User: The target is a winged helix DNA-binding protein from an unclassified Caulobacter.

Target sequence: MRHRNTVLESLELFREQNPNIWVSNMLAFLYVCENEGINVKELAQVCRFNEATASRSIRSLAEKDTPGALPPALGLIELVQNPQDGRGRLLRLTEKGRRLRDELDGIIRAGHTIVLPAA

Starting minibinder: ESLVEALRRAREQGEFSVPDLIAMIRRLRRRVEESGEEDRERAREAADRIDELISRGNFAEAVVFYLEHLE

Folding the sequences together gives this model.
């Protein structure tokens, strides 16, 4: 098995989702992984994005049939209506998103740097 | 368009593509692997710095470091 850098392997998983994926889309997904149940405004805060960037990123990660979805609509995030709070939708991973998260977790636990340490 | 030109444009625009980051990382690894023993430690230290920046999510800073110190 060839040596693989954790950062490069993680980026390759995102490139496999879409060959033109933006770093902002990747970051938005990762912060939802850590913070399921937040809304887009809260996502903007944790990502340090403005709200427009957070909104565009989530809409590009959403399922294709989601109202307001933007291409490529990767299907990694679902927006669910909060029945207790009518002001916004909450962000949660889809099944596809959970599979990607699990693959990323596997790579991160392997813990390889860009260049292997000297023996 | 060369990788360096793409990275400079991304820095100016504040938007980074994942493929361009992958290309940068591959070029960095090749530089370390192709360095003679005399230069390899310095190249490795630069790669470690970029790895640290990227691991913290500081992609813009990693690109700036790459452009200023490795190109």
């Amino acid at each position: 098995m060839r040596h693989r850098n954790t950062v490069l392997e993680s980026l390759e998983l995102f490139r496999e989702q879409n060959p033109n994926i933006w770093v902002s889309n990747m970051l938005a997904f990762l912060y939802v992984c850590e913070n399921e149940g937040i809304n887009v405004k809260e996502l903007a805060q944790v990502c340090r994005f403005n709200e427009a960037t957070a909104s565009r990123s989530i809409r590009s990660l959403a399922e294709k049939d989601t109202p307001g979805a933007l291409p490529p609509a990767l299907g990694l995030i679902e927006l669910v209506q909060n029945p207790q709070d009518g002001r916004g939708r909450l962000l949660r991973l889809t099944e596809k998103g959970r599979r990607l998260r699990d693959e990323l977790d596997g790579i991160i636990r392997a813990g390889h740097t860009i260049v292997l340490p000297a023996a | 368009e060369s990788l360096v030109e793409a990275l400079r444009r991304a820095r100016e625009q504040g938007e980074f593509s994942v493929p361009d980051l992958i290309a940068m990382i591959r070029r960095l690894r090749r530089r370390v692997e192709e360095s003679g023993e005399e230069d390899r430690e310095r190249a490795r230290e630069a790669a470690d710095r970029i790895d640290e920046l990227i691991s913290r999510g500081n992609f813009a800073e990693a690109v700036v470091f790459y452009l200023e110190h490795l190109e």

Advisor: All structures and binding outcomes here are computer predictions, not measurements.

User: What does the binder edit F16Y do?

Advisor: F16Y is predicted to be tolerated, with no clear gain, so the starting design remains the incumbent. Either loop residue rests against target Val23 and forms a backbone hydrogen bond with it, while the added hydroxyl finds no partner.

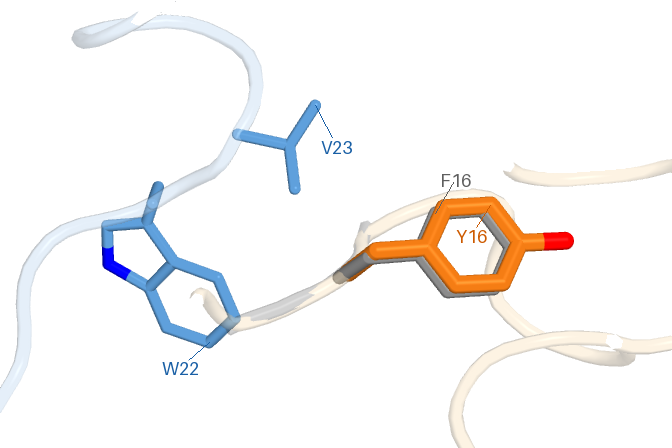
F16Y beside target Trp22 and Val23, with the old side chain gray, the new one orange and target residues blue. Throughout, dashed lines are the polar contacts of just the one model drawn; the description keeps to bonds found in a majority of the models.

User: And E15D with S17Q?

Advisor: The pair is predicted to improve binding and is kept. Both loop positions still touch target Trp22, but Asp15 adds hydrogen bonds to target Ser24, and Gln17 reaches the backbone of target Asn20. Either edit could supply the gain.

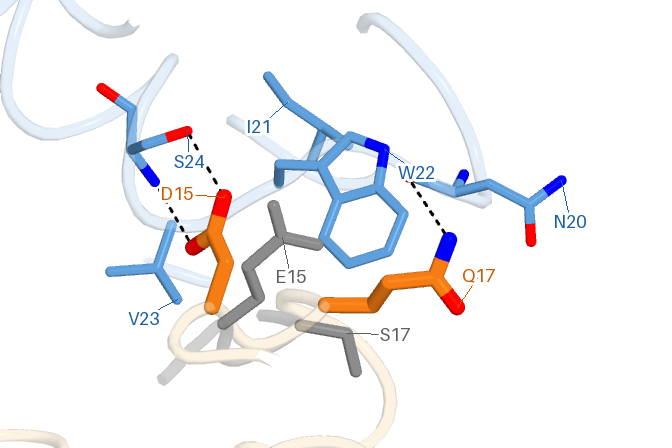
E15D and S17Q along target Asn20 to Ser24.

User: What about I25L with I54V?

Advisor: Predicted binding is far weaker, so the incumbent stays. Binder Ile25 grazes target Leu8 and Leu11, and Ile54 meets target Val7. The variant cannot be placed reliably, so contacts do not explain the loss.

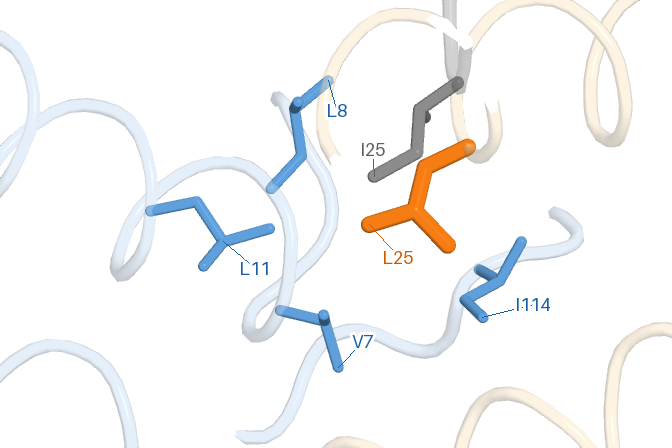
I25L near target Val7, Leu8, Leu11 and Ile114.

User: How do I22V and S55A fare?

Advisor: They are predicted to be very damaging and are dropped. Binder Ile22 nestles among target Leu8, Leu11, Glu12 and Arg15, while Ser55 only skims the target. Both side chains shrink, but without a dependable pose the cause is unclear.

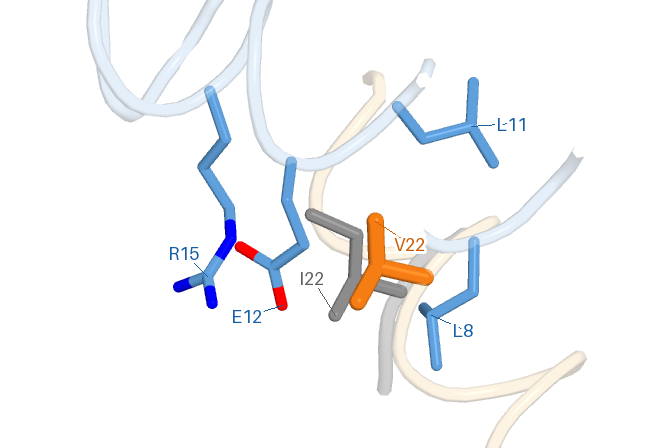
I22V among target Leu8, Leu11, Glu12 and Arg15.

User: What happens with D51T?

Advisor: Predicted affinity is higher, and D51T joins the incumbent. In binder helix 3, Asp51 hardly reaches target Asn5, whereas threonine sits against target Val7. An uncharged side chain with a methyl group probably suits that nonpolar neighbor better.

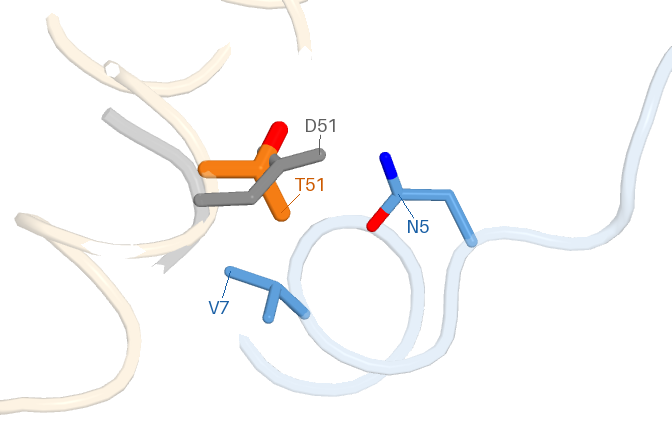
D51T beside target Asn5 and Val7.

User: And L21F with R26F?

Advisor: This trial scores far below the incumbent and is discarded. In binder helix 2, Leu21 contacts target Val23, while Arg26 lies along target Leu8 and forms a salt bridge with Glu12. Crowding or loss of that bridge could be responsible, though no reliable pose emerges.

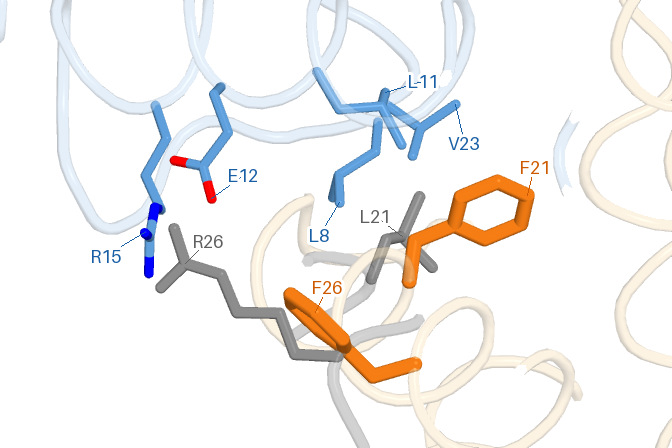
L21F and R26F near target Leu8, Glu12, Arg15 and Val23.

User: What about L21Y with R56K?

Advisor: They are predicted to impair binding severely, and neither is kept. Binder Arg56 has no steady target contact, so suspicion falls on an aromatic ring replacing Leu21 against target Val23. The variant's placement is uncertain, however, and neither edit is isolated.

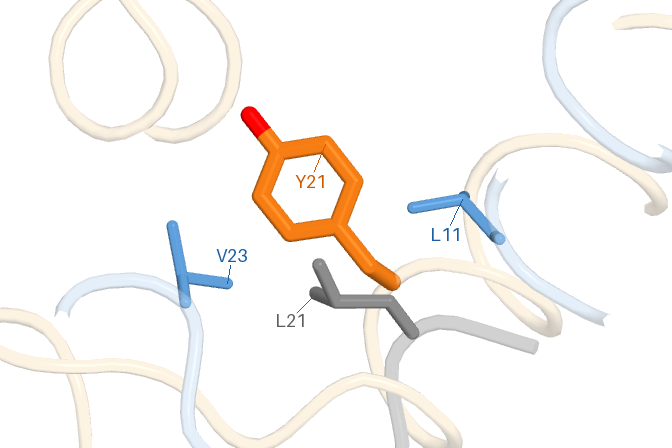
L21Y beside target Leu11 and Val23.

User: How about D15N with F59Q?

Advisor: Predicted affinity is far lower, with no trustworthy pose, so the incumbent stands. Binder Asp15 hydrogen-bonds to target Ser24, and Phe59, in helix 4, covers target Val23, Met26 and Leu27. Polar glutamine plausibly suits that greasy patch poorly, although D15N may contribute.

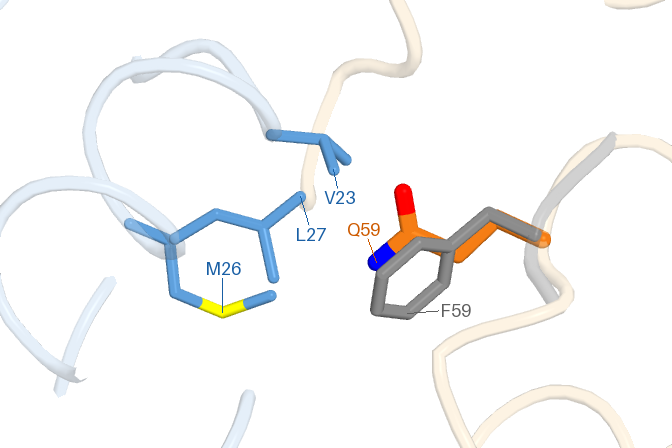
F59Q laid onto the earlier design's pose, near target Val23, Met26 and Leu27.

User: What does P19R do?

Advisor: P19R is predicted to be advantageous and is carried forward. In binder helix 2, proline's contact with target Arg15 gives way to an arginine hydrogen bond with target Asn20. This seems to outweigh the loss of binder Gln17's bond to that residue's backbone.

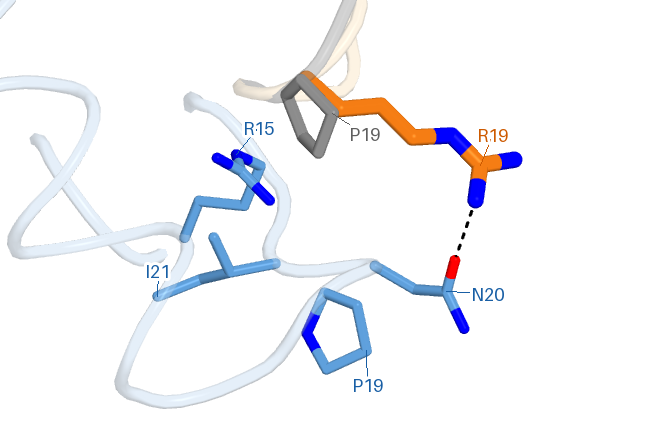
P19R near target Arg15, Pro19, Asn20 and Ile21.

User: And S55L?

Advisor: Predicted binding is weaker with S55L, so serine stays. Ser55, in binder helix 3, only brushes target Val7. Leucine engages target Val7 and Ile114, and binder Arg29 gains contact with target Leu8. These added contacts do not explain the decline.

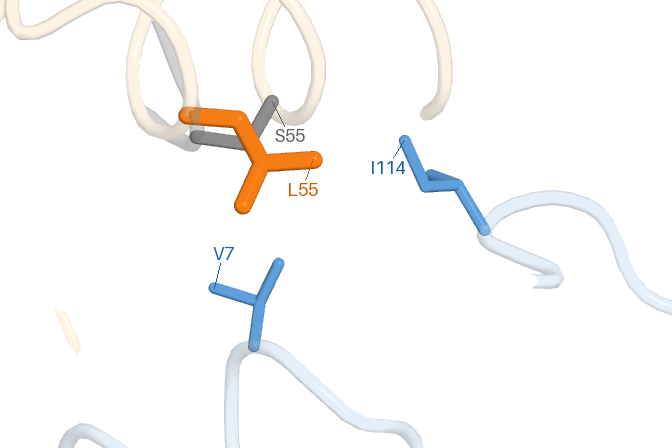
S55L beside target Val7 and Ile114.

User: What happens with F59L?

Advisor: F59L is predicted to be highly damaging and is dropped. Leucine still reaches target Val23 but loses Met26 and Leu27. Since it is also hydrophobic, the breadth of the phenylalanine ring appears to be what matters.

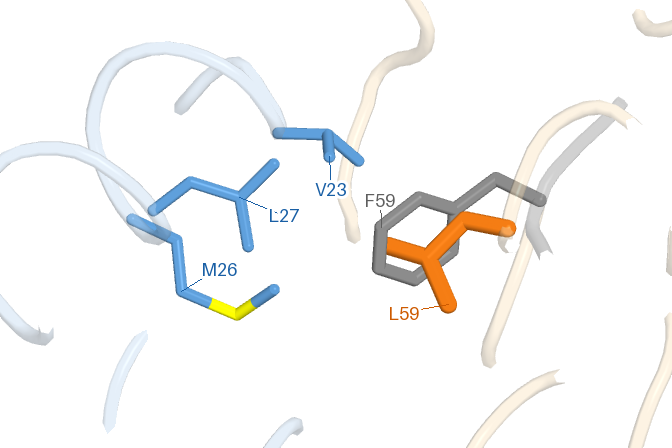
F59L facing target Val23, Met26 and Leu27.

User: How do F16D and I22L fare?

Advisor: They score far below the incumbent, which stays. Aspartate puts a charge where binder Phe16 meets nonpolar target Val23, and leucine changes the branching where Ile22 fits against target Leu8 and Leu11. Either might hurt, and there is no credible pose to distinguish them.

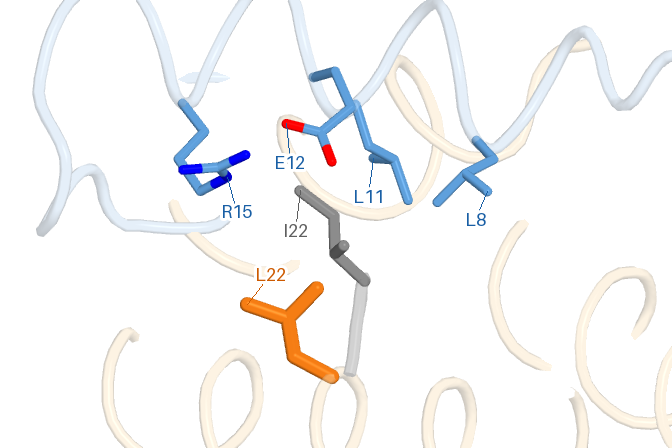
I22L laid onto the earlier design's pose, near target Leu8, Leu11, Glu12 and Arg15.

User: What about F16Y with R29L?

Advisor: Predicted binding is stronger, and both edits enter the incumbent. Tyr16 preserves the contacts with target Val23. In binder helix 2, Arg29 grazes target His3, Asn5 and Leu8, and leucine only Asn5 and Leu8. F16Y alone is neutral in the starting design, which hints at R29L, but the contacts offer no clear reason.

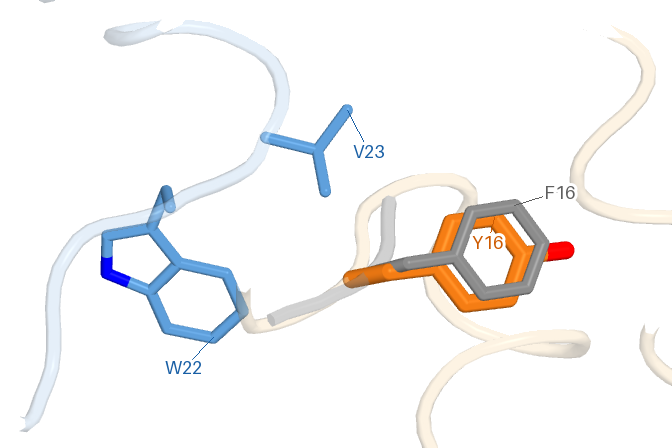
F16Y beside target Trp22 and Val23.

User: And R19W?

Advisor: Predicted affinity is much lower with R19W, so arginine stays. Tryptophan leans on target Arg15, as proline does, and gives up the hydrogen bond to target Asn20. That supports the idea that this bond is valuable.

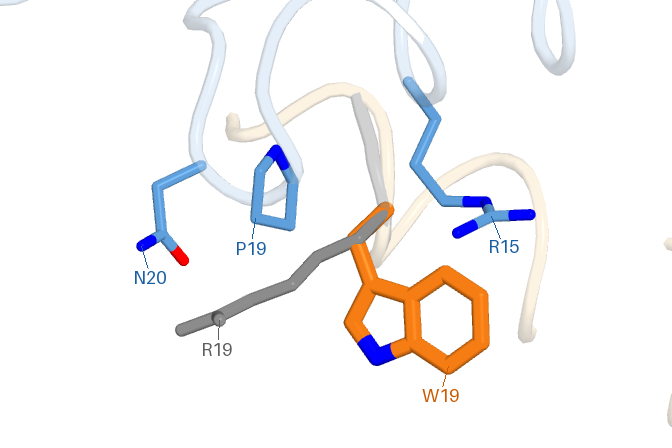
R19W near target Arg15, Pro19 and Asn20.

User: How about D15P with I25L?

Advisor: The pair is predicted to impair binding greatly and is set aside. Proline cannot reproduce binder Asp15's side-chain hydrogen bonding to target Ser24 and may distort the loop, while Ile25 adjoins target Leu8. With both changed and no reliable pose, the cause stays open.

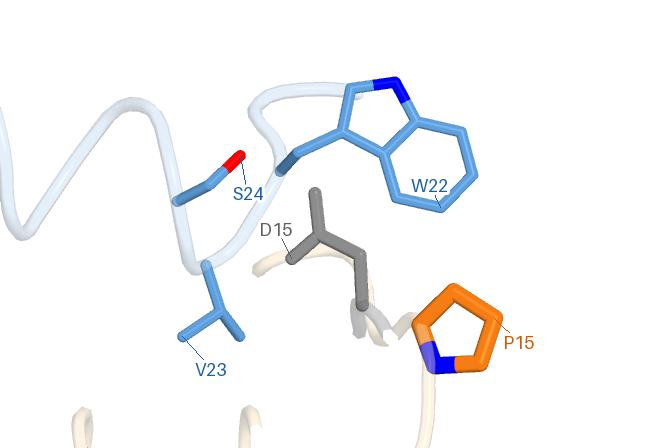
D15P near target Trp22, Val23 and Ser24.

User: What does D15G do?

Advisor: D15G is predicted to be damaging and is not kept. Glycine loses the hydrogen bonds to target Ser24 and most of the contact with Trp22. Binder Gln17 regains its bond to the backbone of target Asn20, apparently without making up the difference.

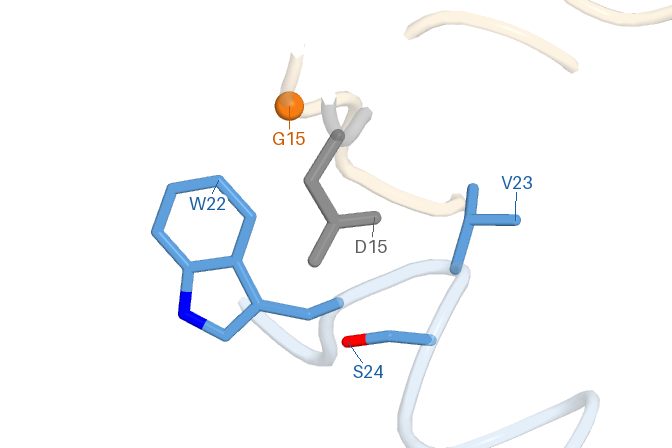
D15G near target Trp22, Val23 and Ser24.

User: And I22V with I25L?

Advisor: Together they are predicted to be tolerated, with little change, so the incumbent holds. Val22 keeps isoleucine's target partners, and Leu25 still meets target Leu8. Binder Arg19 gains contact with target Arg15, while Gln17 loses contact with target Asn20. The earlier losses involving these edits may therefore reflect the accompanying edits or a different background.

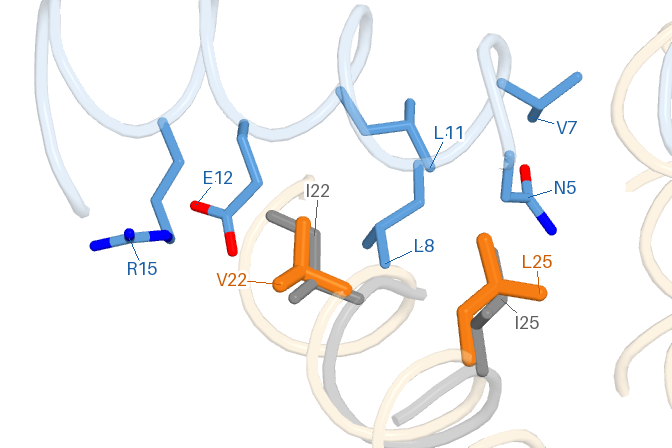
I22V and I25L near target Leu8, Leu11, Glu12 and Arg15.

User: What about V18A with L29F?

Advisor: Predicted binding is far weaker, and both are dropped. In binder helix 2, Ala18 keeps the backbone bond to target Ile21 and contact with Met26, but loses valine's packing against Leu11, Ile21 and Val23. Binder Leu21 also leaves target Val23. Phe29 settles against target Asn5 and Leu116, where leucine makes only glancing contacts. The lost packing is the likelier cause, though neither edit is isolated.

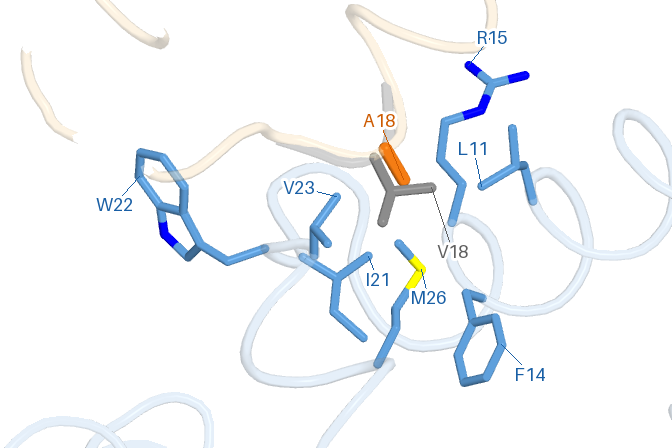
V18A among target Leu11, Ile21, Val23 and Met26.

User: Which design is best overall?

Advisor: It is the incumbent carrying E15D, F16Y, S17Q, P19R, R29L and D51T. Its predicted binding is far stronger than the starting design's, and its interface is modelled with confidence.

Final sequence: ESLVEALRRAREQGDYQVRDLIAMIRRLLRRVEESGEEDRERAREAADRITELISRGNFAEAVVFYLEHLE

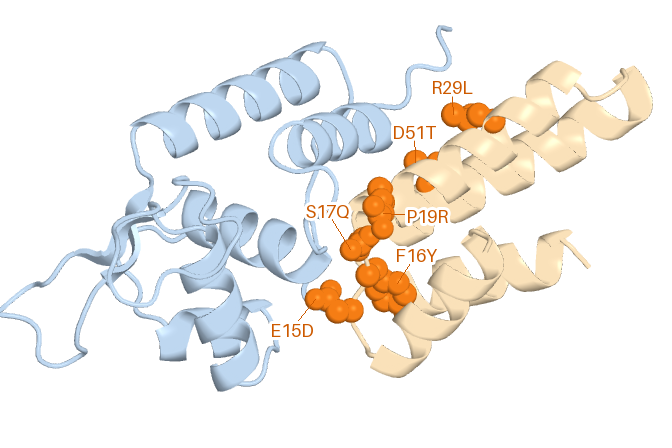
The final complex, with the target pale blue, the binder pale orange and side chains that differ from the start as orange spheres.

User: What does this target want from a binder?

Advisor: The predictions favor a closely fitted hydrophobic center. Binder Val18 sits among target Leu11, Ile21, Val23 and Met26, Leu21 meets target Val23, and Phe59 spans target Val23 and Leu27. Binder positions 22 and 25 suit aliphatic side chains against target Leu8, with some latitude in shape.

Around that center, they favor polar partners: binder Asp15 for target Ser24, Arg19 for target Asn20, and Thr51, which in the final model hydrogen-bonds to target Asn5 while touching Val7. The backbone bonds from binder positions 16 and 18 persist, as does Arg26's salt bridge to target Glu12.

They disfavor leucine at binder position 55 or 59, glycine at 15 and tryptophan at 19. Paired edits suggest, less certainly, avoiding aromatics at 21 and 26, aspartate at 16 and a smaller side chain at 18.